Fitting a nanobody to an Lrp/AsnC ligand binding domain

A surface that mixes charged and oily side chains poses an awkward problem: a binder must cover the nonpolar parts without stripping water from charges it cannot satisfy. This site, on an Lrp/AsnC ligand binding domain-containing protein from Rhodobacterales, set glutamates, an arginine and a lysine among isoleucines, a proline and aromatic rings.

Target sequence: MSTCVFIQIRCKPGSTYKVAEDIALREIHSELYSTSGEFDLLMKLYIPAGEDVGKFINENLLVIADIERSLTTMTFKVF

Starting nanobody: QVKLEESGGGLVQAGGSLRLSCAASGSISRRNSMGWFRQAPGKEREFVADIYLATGSTYYADSVKGRFTIYRDNYKNTVYLQMNSLKPEDTAVYYCNAFNLRYGAEYWGQGTQVTVSS

Predicted complex (target, then binder):
């Protein structure tokens, strides 16, 4: 069973759309939205069962230079 | 719809090698990962390896890291698992899996038997 994960992304000022485009070109996300508040982007992903979520994020997301920080929310159950 | 066809299983002596193949037909794209799981008799199915088709990134279970290599054919929707330094504990039915990263859908092959004798 796959794991659904939400990641909030804070980008350097003025870089949000550049970061969003980079993420979109990688084609690994389910949905990606710009957001108001403390974070600039909200990303939904599905990760196959047994995969290391932290490694995936480090290798595929945090390599993008203009990301200042991220907050990952793991999910457990869909209602 | 995605259909998966495994091949390459068989009997091999410990220390030997096999290469498994998984051919996908149907709607496979860069938005997929493909990989392998295995199930030994009386045990739960466990993750072995996968590859993300958009990035080429690979992931391995700790038990196979350094011995198994997953890679894809650049021209086809086909993924390979090269299994080296095989051990009796690698004996299992190996299932190909395709996973749609956009929608979370998964597809399974019928499995191929790998038997490693001591």
């Amino acid at each position: 069973m796959s794991t659904c994960v939400f990641i909030q992304i804070r980008c350097k000022p003025g870089s949000t759309y550049k970061v969003a485009e980079d993420i979109a070109l990688r084609e690994i996300h389910s949905e990606l939205y710009s957001t108001s508040g403390e974070f600039d982007l909200l990303m939904k992903l599905y990760i196959p069962a047994g995969e290391d979520v932290g490694k995936f994020i480090n290798e595929n997301l945090l390599v993008i230079a203009d990301i200042e920080r991220s907050l990952t929310t793991m999910t457990f159950k869909v209602f | 719809q995605v259909k998966l066809e495994e091949s390459g299983g068989g009997l091999v002596q410990a220390g030997g090698s096999l290469r498994l193949s998984c051919a996908a037909s149907g709607s496979i794209s860069r938005r997929n990962s493909m990989g392998w799981f295995r199930q030994a008799p009386g045990k739960e199915r466990e993750f072995v390896a996968d590859i993300y088709l958009a990035t080429g990134s690979t992931y391995y279970a700790d038990s196979v890291k350094g011995r198994f290599t997953i890679y894809r054919d650049n021209y086809k929707n086909t993924v390979y698992l090269q299994m080296n330094s095989l051990k009796p504990e690698d004996t299992a039915v190996y299932y190909c899996n395709a996973f749609n990263l956009r929608y979370g859908a998964e597809y399974w092959g019928q499995g191929t038997q790998v038997t490693v004798s001591s």

Nothing was measured at the bench: all structures and outcomes were computed. Each variant was built on and compared with the template, the best design up to that point. Numbering is sequential along each chain, without an antibody scheme, and substitutions are always in the binder.

Variant 1. Arginine 30 to phenylalanine in CDR1, with glutamate 106 to phenylalanine in CDR3, was strongly disfavored by the calculation. Arg30 had formed a salt bridge with target Glu27, while Glu106 only grazed target Met1. No reliable binding pose emerged. Losing the charge pair was a plausible cause, though either substitution could have been responsible.

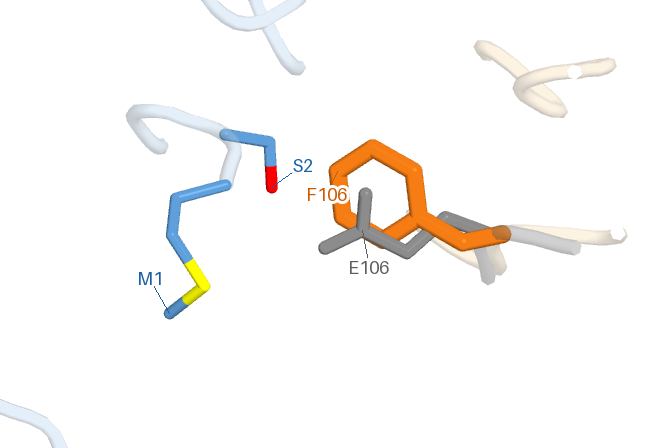
Glutamate 106 to phenylalanine near target Met1 and Ser2, with the old side chain gray, the new one orange and target residues blue. Each close-up shows one of several predicted models, with close polar atoms joined by dashes; only those that persist from model to model count as bonds in the text.

Variant 2. Leucine 101 to tyrosine, in CDR3, was predicted to diminish binding sharply. The leucine had rested against target Ile28 and Pro48, and with tyrosine the complex could not be modelled with confidence. That nonpolar patch may have accommodated the bulkier, hydroxyl-tipped side chain poorly.

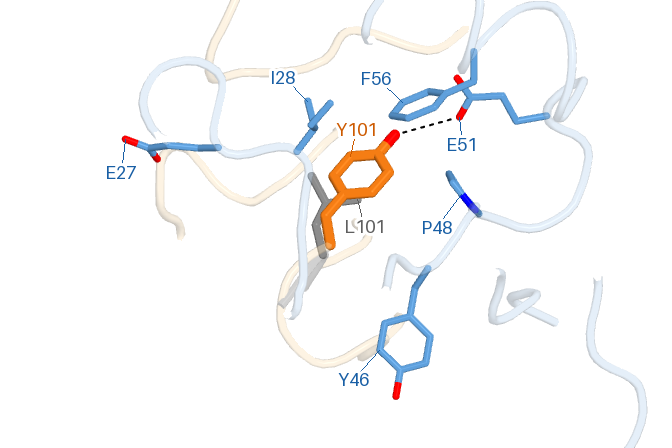
Leucine 101 to tyrosine, with target Ile28, Pro48 and Phe56 among the neighbors.

Variant 3. With tyrosine 52 to leucine, in CDR2, the modelled interface improved greatly. Tyr52 had touched target Ile28, Glu51 and Phe56, hydrogen bonding to the glutamate. Leucine kept only the Phe56 contact, and binder Asp50 settled against target Glu51. Fewer contacts could not explain the gain, though a compact hydrocarbon may simply have fitted better. This became the template.

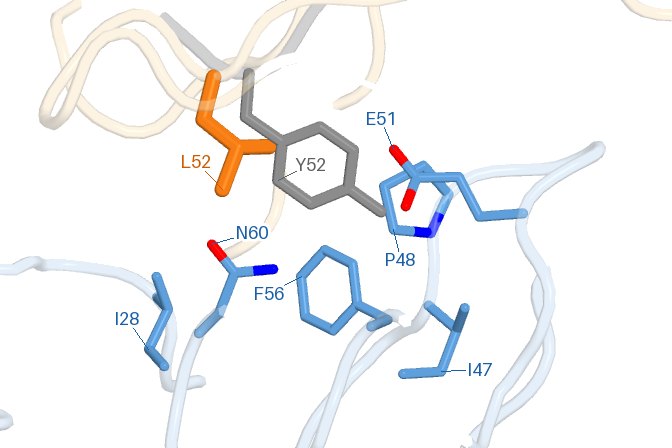
Tyrosine 52 to leucine beside target Ile28, Glu51 and Phe56.

Variant 4. Leucine 101 to phenylalanine and glutamate 106 to aspartate, both in CDR3, were together predicted to boost binding. Phe101 retained target Ile28 and Pro48 and also reached Phe56, while Asp106 made no lasting contact. Binder Arg30 gained a hydrogen bond to the target's Leu25 backbone, and Asp50 eased away from the like-charged target Glu51. A ring without a hydroxyl plausibly suited the oily patch, but neither substitution was tested alone, and the earlier tyrosine had been tried on another template. Both were kept.

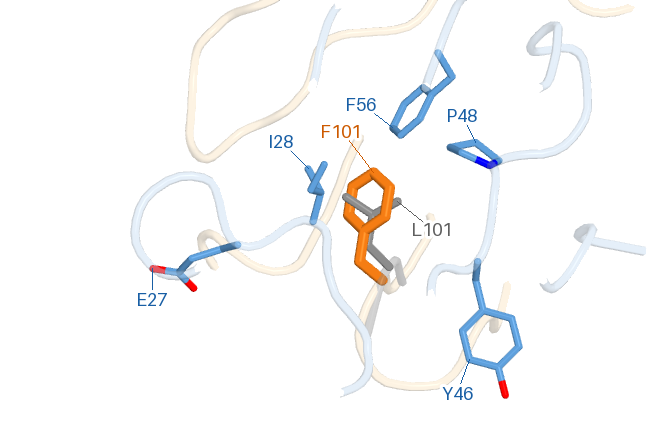
Leucine 101 to phenylalanine among target Ile28, Pro48 and Phe56.

Variant 5. Threonine 55 to alanine, in CDR2, was predicted to be harmless but no help. Alanine gave up the threonine's contact with target Arg26, suggesting that it contributed little. The template stayed.

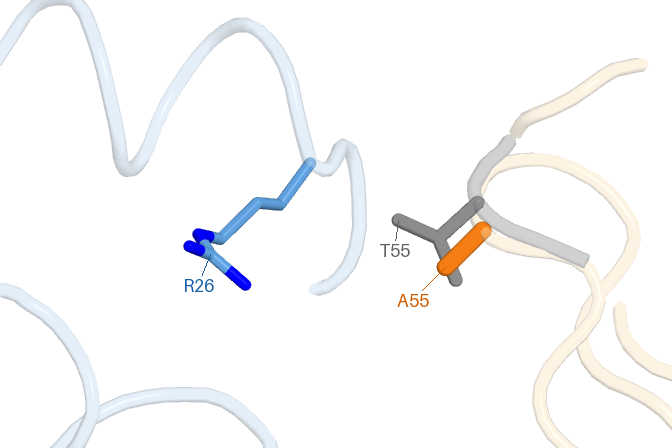
Threonine 55 to alanine next to target Arg26.

Variant 6. The modelled interface deteriorated with threonine 55 to isoleucine plus serine 57 to threonine, both in CDR2. Position 55 still leaned on target Arg26, position 57 still brushed target Asn60, and binder Ala54 gained contacts with target Arg26 and Glu27. None of this explained the decline, and the pair was dropped.

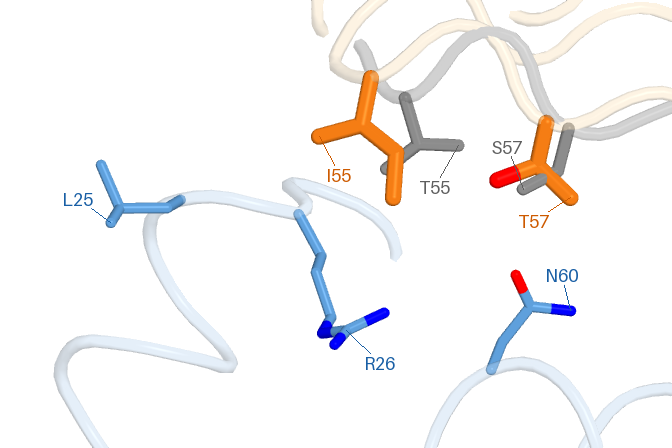
Threonine 55 to isoleucine and serine 57 to threonine, with target Leu25, Arg26 and Asn60.

Variant 7. Serine 57 to threonine alone was neutral in the calculation and was not kept. Either side chain merely skimmed target Asn60, although binder Tyr59 now touched target Phe56. This pointed to Ile55 as the likelier liability in the previous pair.

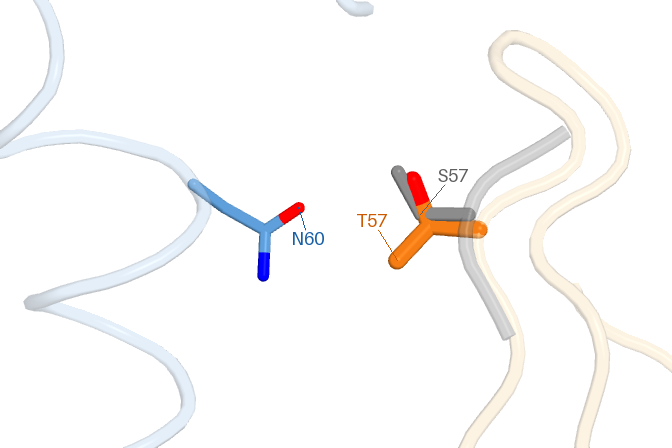
Serine 57 to threonine near target Asn60.

Variant 8. Arginine 102 to lysine, in CDR3, left predicted binding essentially unchanged. Both residues hydrogen bonded with target Ser30, and lysine added some packing there. The bonds involved backbone atoms, which probably made the swap easy to tolerate. Arginine stayed.

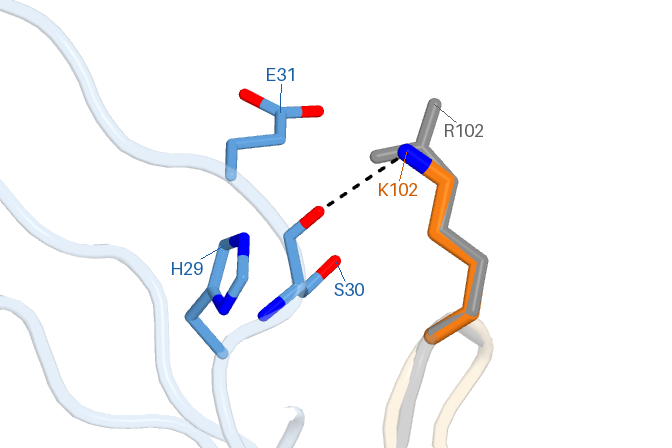
Arginine 102 to lysine alongside target His29, Ser30 and Glu31.

Variant 9. Phenylalanine 99 to leucine with tyrosine 103 to lysine, both in CDR3, was predicted to be very harmful. Leu99 touched the same target residues as the ring had (Ser2, Tyr46, Ile47 and Pro48), and position 103 remained at the fringe of Tyr46. Despite new contacts elsewhere, binder Phe101 lost target Pro48, and Arg30 lost its bond to target Leu25. The loop may have shifted, but blame could not be divided between the substitutions.

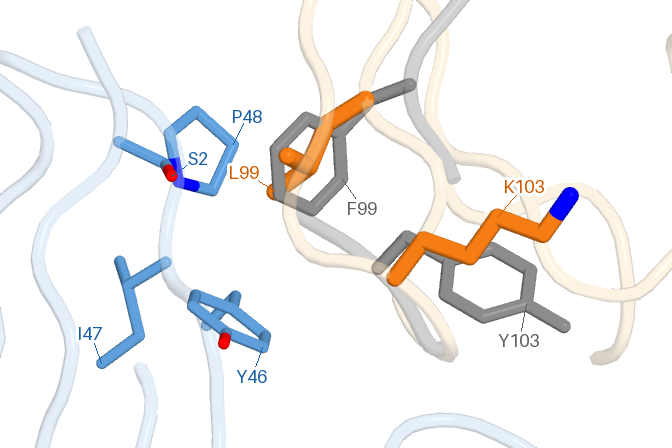
Phenylalanine 99 to leucine and tyrosine 103 to lysine, with target Ser2, Tyr46, Ile47 and Pro48.

Variant 10. The calculation heavily disfavored phenylalanine 99 to arginine combined with phenylalanine 101 to isoleucine. These CDR3 rings had covered the patch around target Pro48, and without them no dependable pose was found. Putting a charge on largely nonpolar surface and shrinking its neighbor could both have been costly.

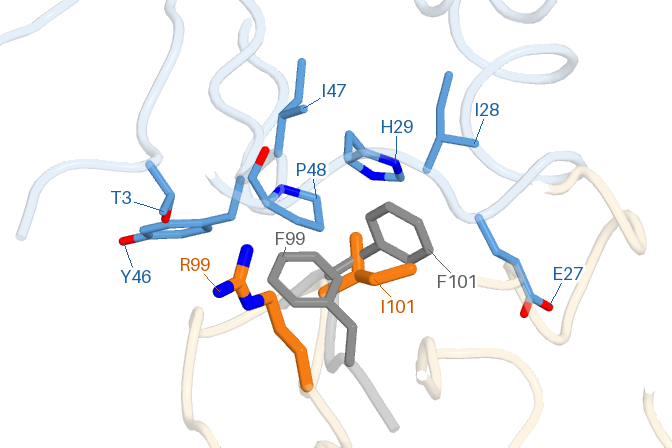
Phenylalanine 99 to arginine and phenylalanine 101 to isoleucine, near target Ile28, Tyr46, Ile47 and Pro48.

Variant 11. Glycine 104 to leucine, in CDR3, was predicted to diminish binding severely. The glycine's backbone had hydrogen bonded to target Ser2, whereas leucine left the pose uncertain. The loop may have needed glycine's small size or its unusual backbone freedom.

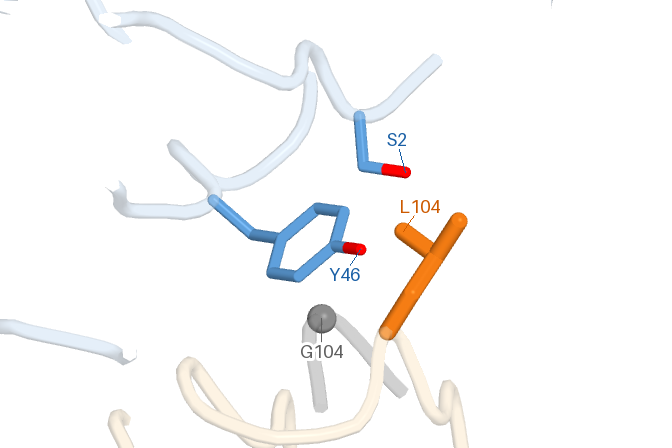
Glycine 104 to leucine near target Ser2 and Tyr46.

Variant 12. Serine 57 to phenylalanine in CDR2, paired with phenylalanine 99 to glycine in CDR3, was strongly disfavored by the calculation. The pair added bulk at the rim near target Asn60 and removed the ring lying on target Tyr46 and Pro48. With no trustworthy pose, the missing ring was only a suspect.

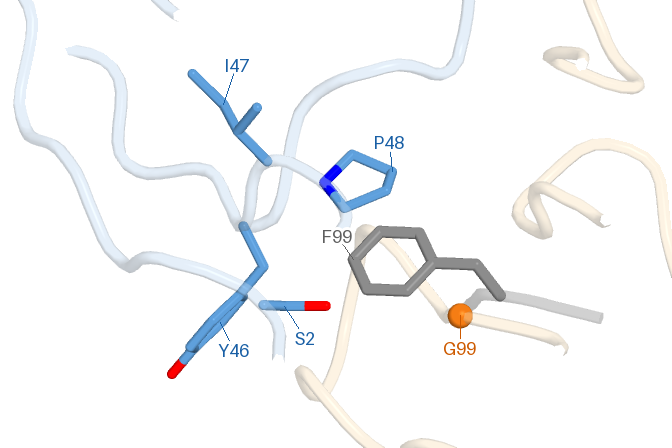
Phenylalanine 99 to glycine opposite target Ser2, Tyr46, Ile47 and Pro48.

Variant 13. With phenylalanine 99 to alanine alone, the modelled interface deteriorated badly. Alanine hardly reached target Ser2 and abandoned Tyr46, Ile47 and Pro48. Binder Gly104 lost its hydrogen bond and both CDR1 arginines lost contacts, while Asp106 met target Met1 and Ser2. The ring thus appeared to position the whole interface.

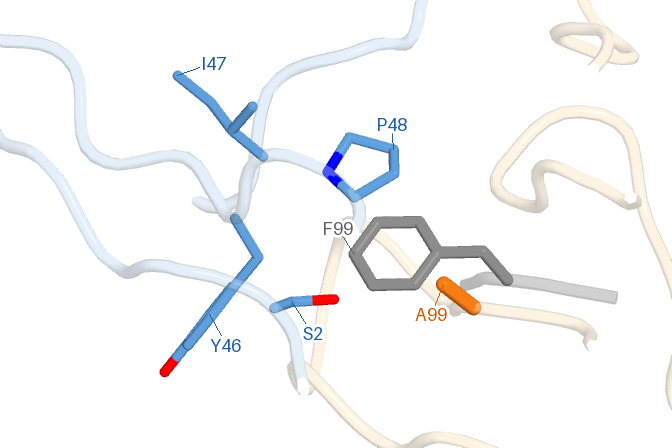
Phenylalanine 99 to alanine facing target Ser2, Tyr46, Ile47 and Pro48.

Variant 14. Asparagine 32 to phenylalanine, in CDR1, was predicted to be helpful. Neither residue touched the target consistently, so contacts offered no explanation, although the ring might have steadied the binder's own loops. It joined the template.

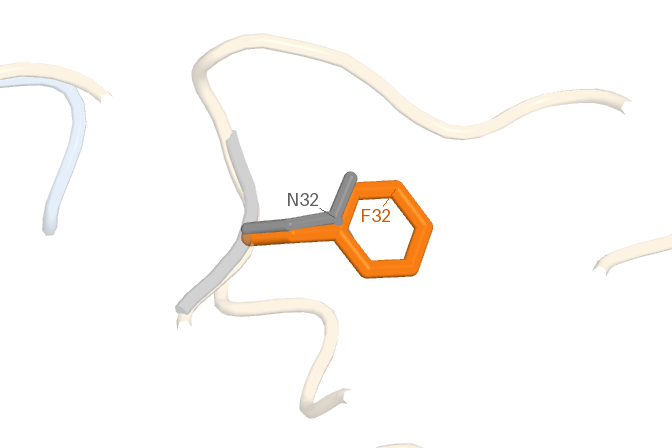
Asparagine 32 to phenylalanine, with no target residue close enough to be drawn.

Variant 15. Methionine 34 to leucine in CDR1, with serine 57 to isoleucine in CDR2, was favored by the calculation. Position 34 stayed clear of the target, while Ile57 lightly touched target Glu59 as well as Asn60. Binder Tyr59 gained packing against target Phe56 and a hydrogen bond to Glu59, and binder Arg31 gained one to target His29. The benefit belonged to the pair, and both were carried forward.

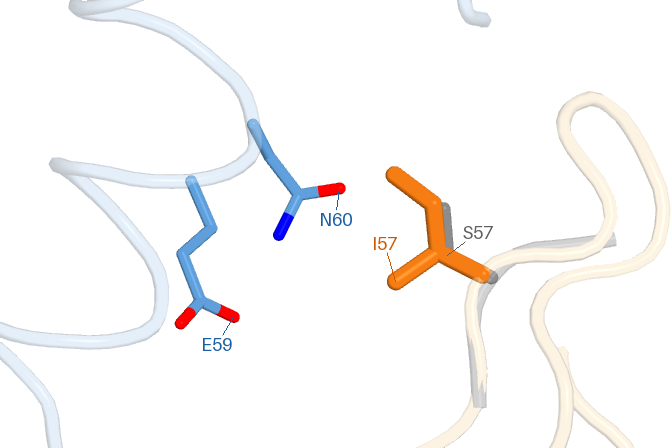
Serine 57 to isoleucine near target Glu59 and Asn60.

Variant 16. Isoleucine 57 to threonine was predicted to diminish binding. The smaller side chain no longer reached target Glu59, and binder Tyr59 stopped packing against that glutamate too. Since threonine had earlier matched serine, isoleucine probably supplied some of the preceding gain, perhaps by bracing Tyr59. It was retained.

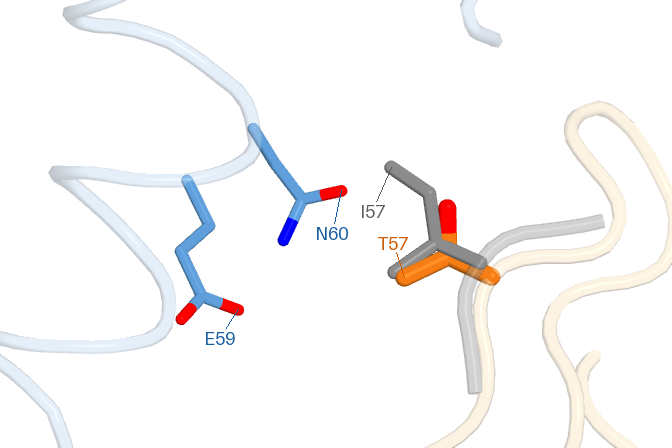
Isoleucine 57 to threonine beside target Glu59 and Asn60.

Variant 17. Threonine 55 to leucine, in CDR2, was predicted to be very harmful. Leucine still lay against target Arg26, but binder Arg31 lost packing and a hydrogen bond with target His29, and Tyr59 lost its bond to target Glu59. Taken with the alanine and isoleucine results, this suggested that a larger hydrophobic group here disturbed the fit.

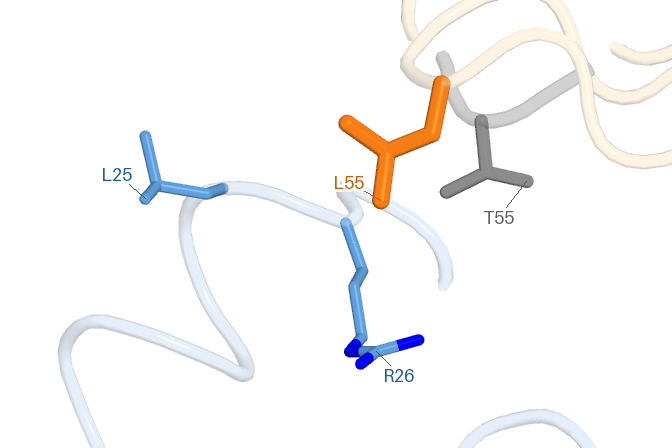
Threonine 55 to leucine near target Leu25 and Arg26.

The best design was variant 15, carrying Phe32, Leu34, Leu52, Ile57, Phe101 and Asp106. Its interface was modelled with confidence and was strongly favored over the starting one.

Final nanobody: QVKLEESGGGLVQAGGSLRLSCAASGSISRRFSLGWFRQAPGKEREFVADILLATGITYYADSVKGRFTIYRDNYKNTVYLQMNSLKPEDTAVYYCNAFNFRYGADYWGQGTQVTVSS

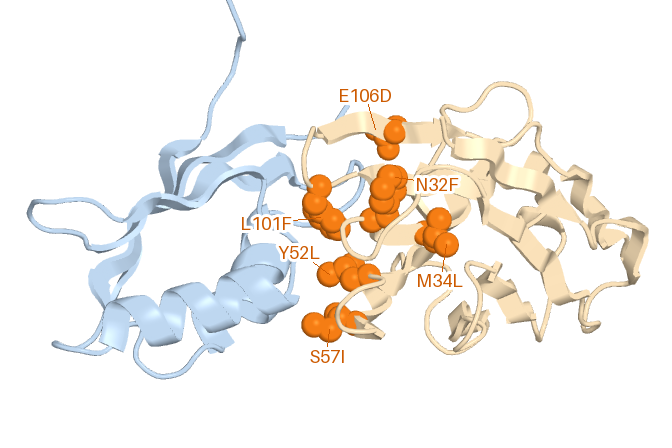
The final complex, with the target pale blue, the binder pale orange and side chains that differ from the start as orange spheres.

Overall, the predictions favored nonpolar cover for the target's Ile28, Tyr46, Ile47, Pro48 and Phe56, supplied by phenylalanines at binder positions 99 and 101 and a compact leucine at 52. Around that core, the preferred design used Arg30 to pair with target Glu27, Arg31 to bond with target His29, and Tyr59 to meet target Glu59 and Asn60, with isoleucine nearby at 57. Backbone hydrogen bonds mattered at the edge: position 102 accepted arginine or lysine opposite target Ser30, and glycine was favored at 104 opposite target Ser2. Phenylalanine at 32 helped without a direct contact. The calculations argued against shrinking Phe99, putting tyrosine at 52 or 101, adding bulk at 104, or placing a large hydrophobic side chain at 55 beside target Arg26.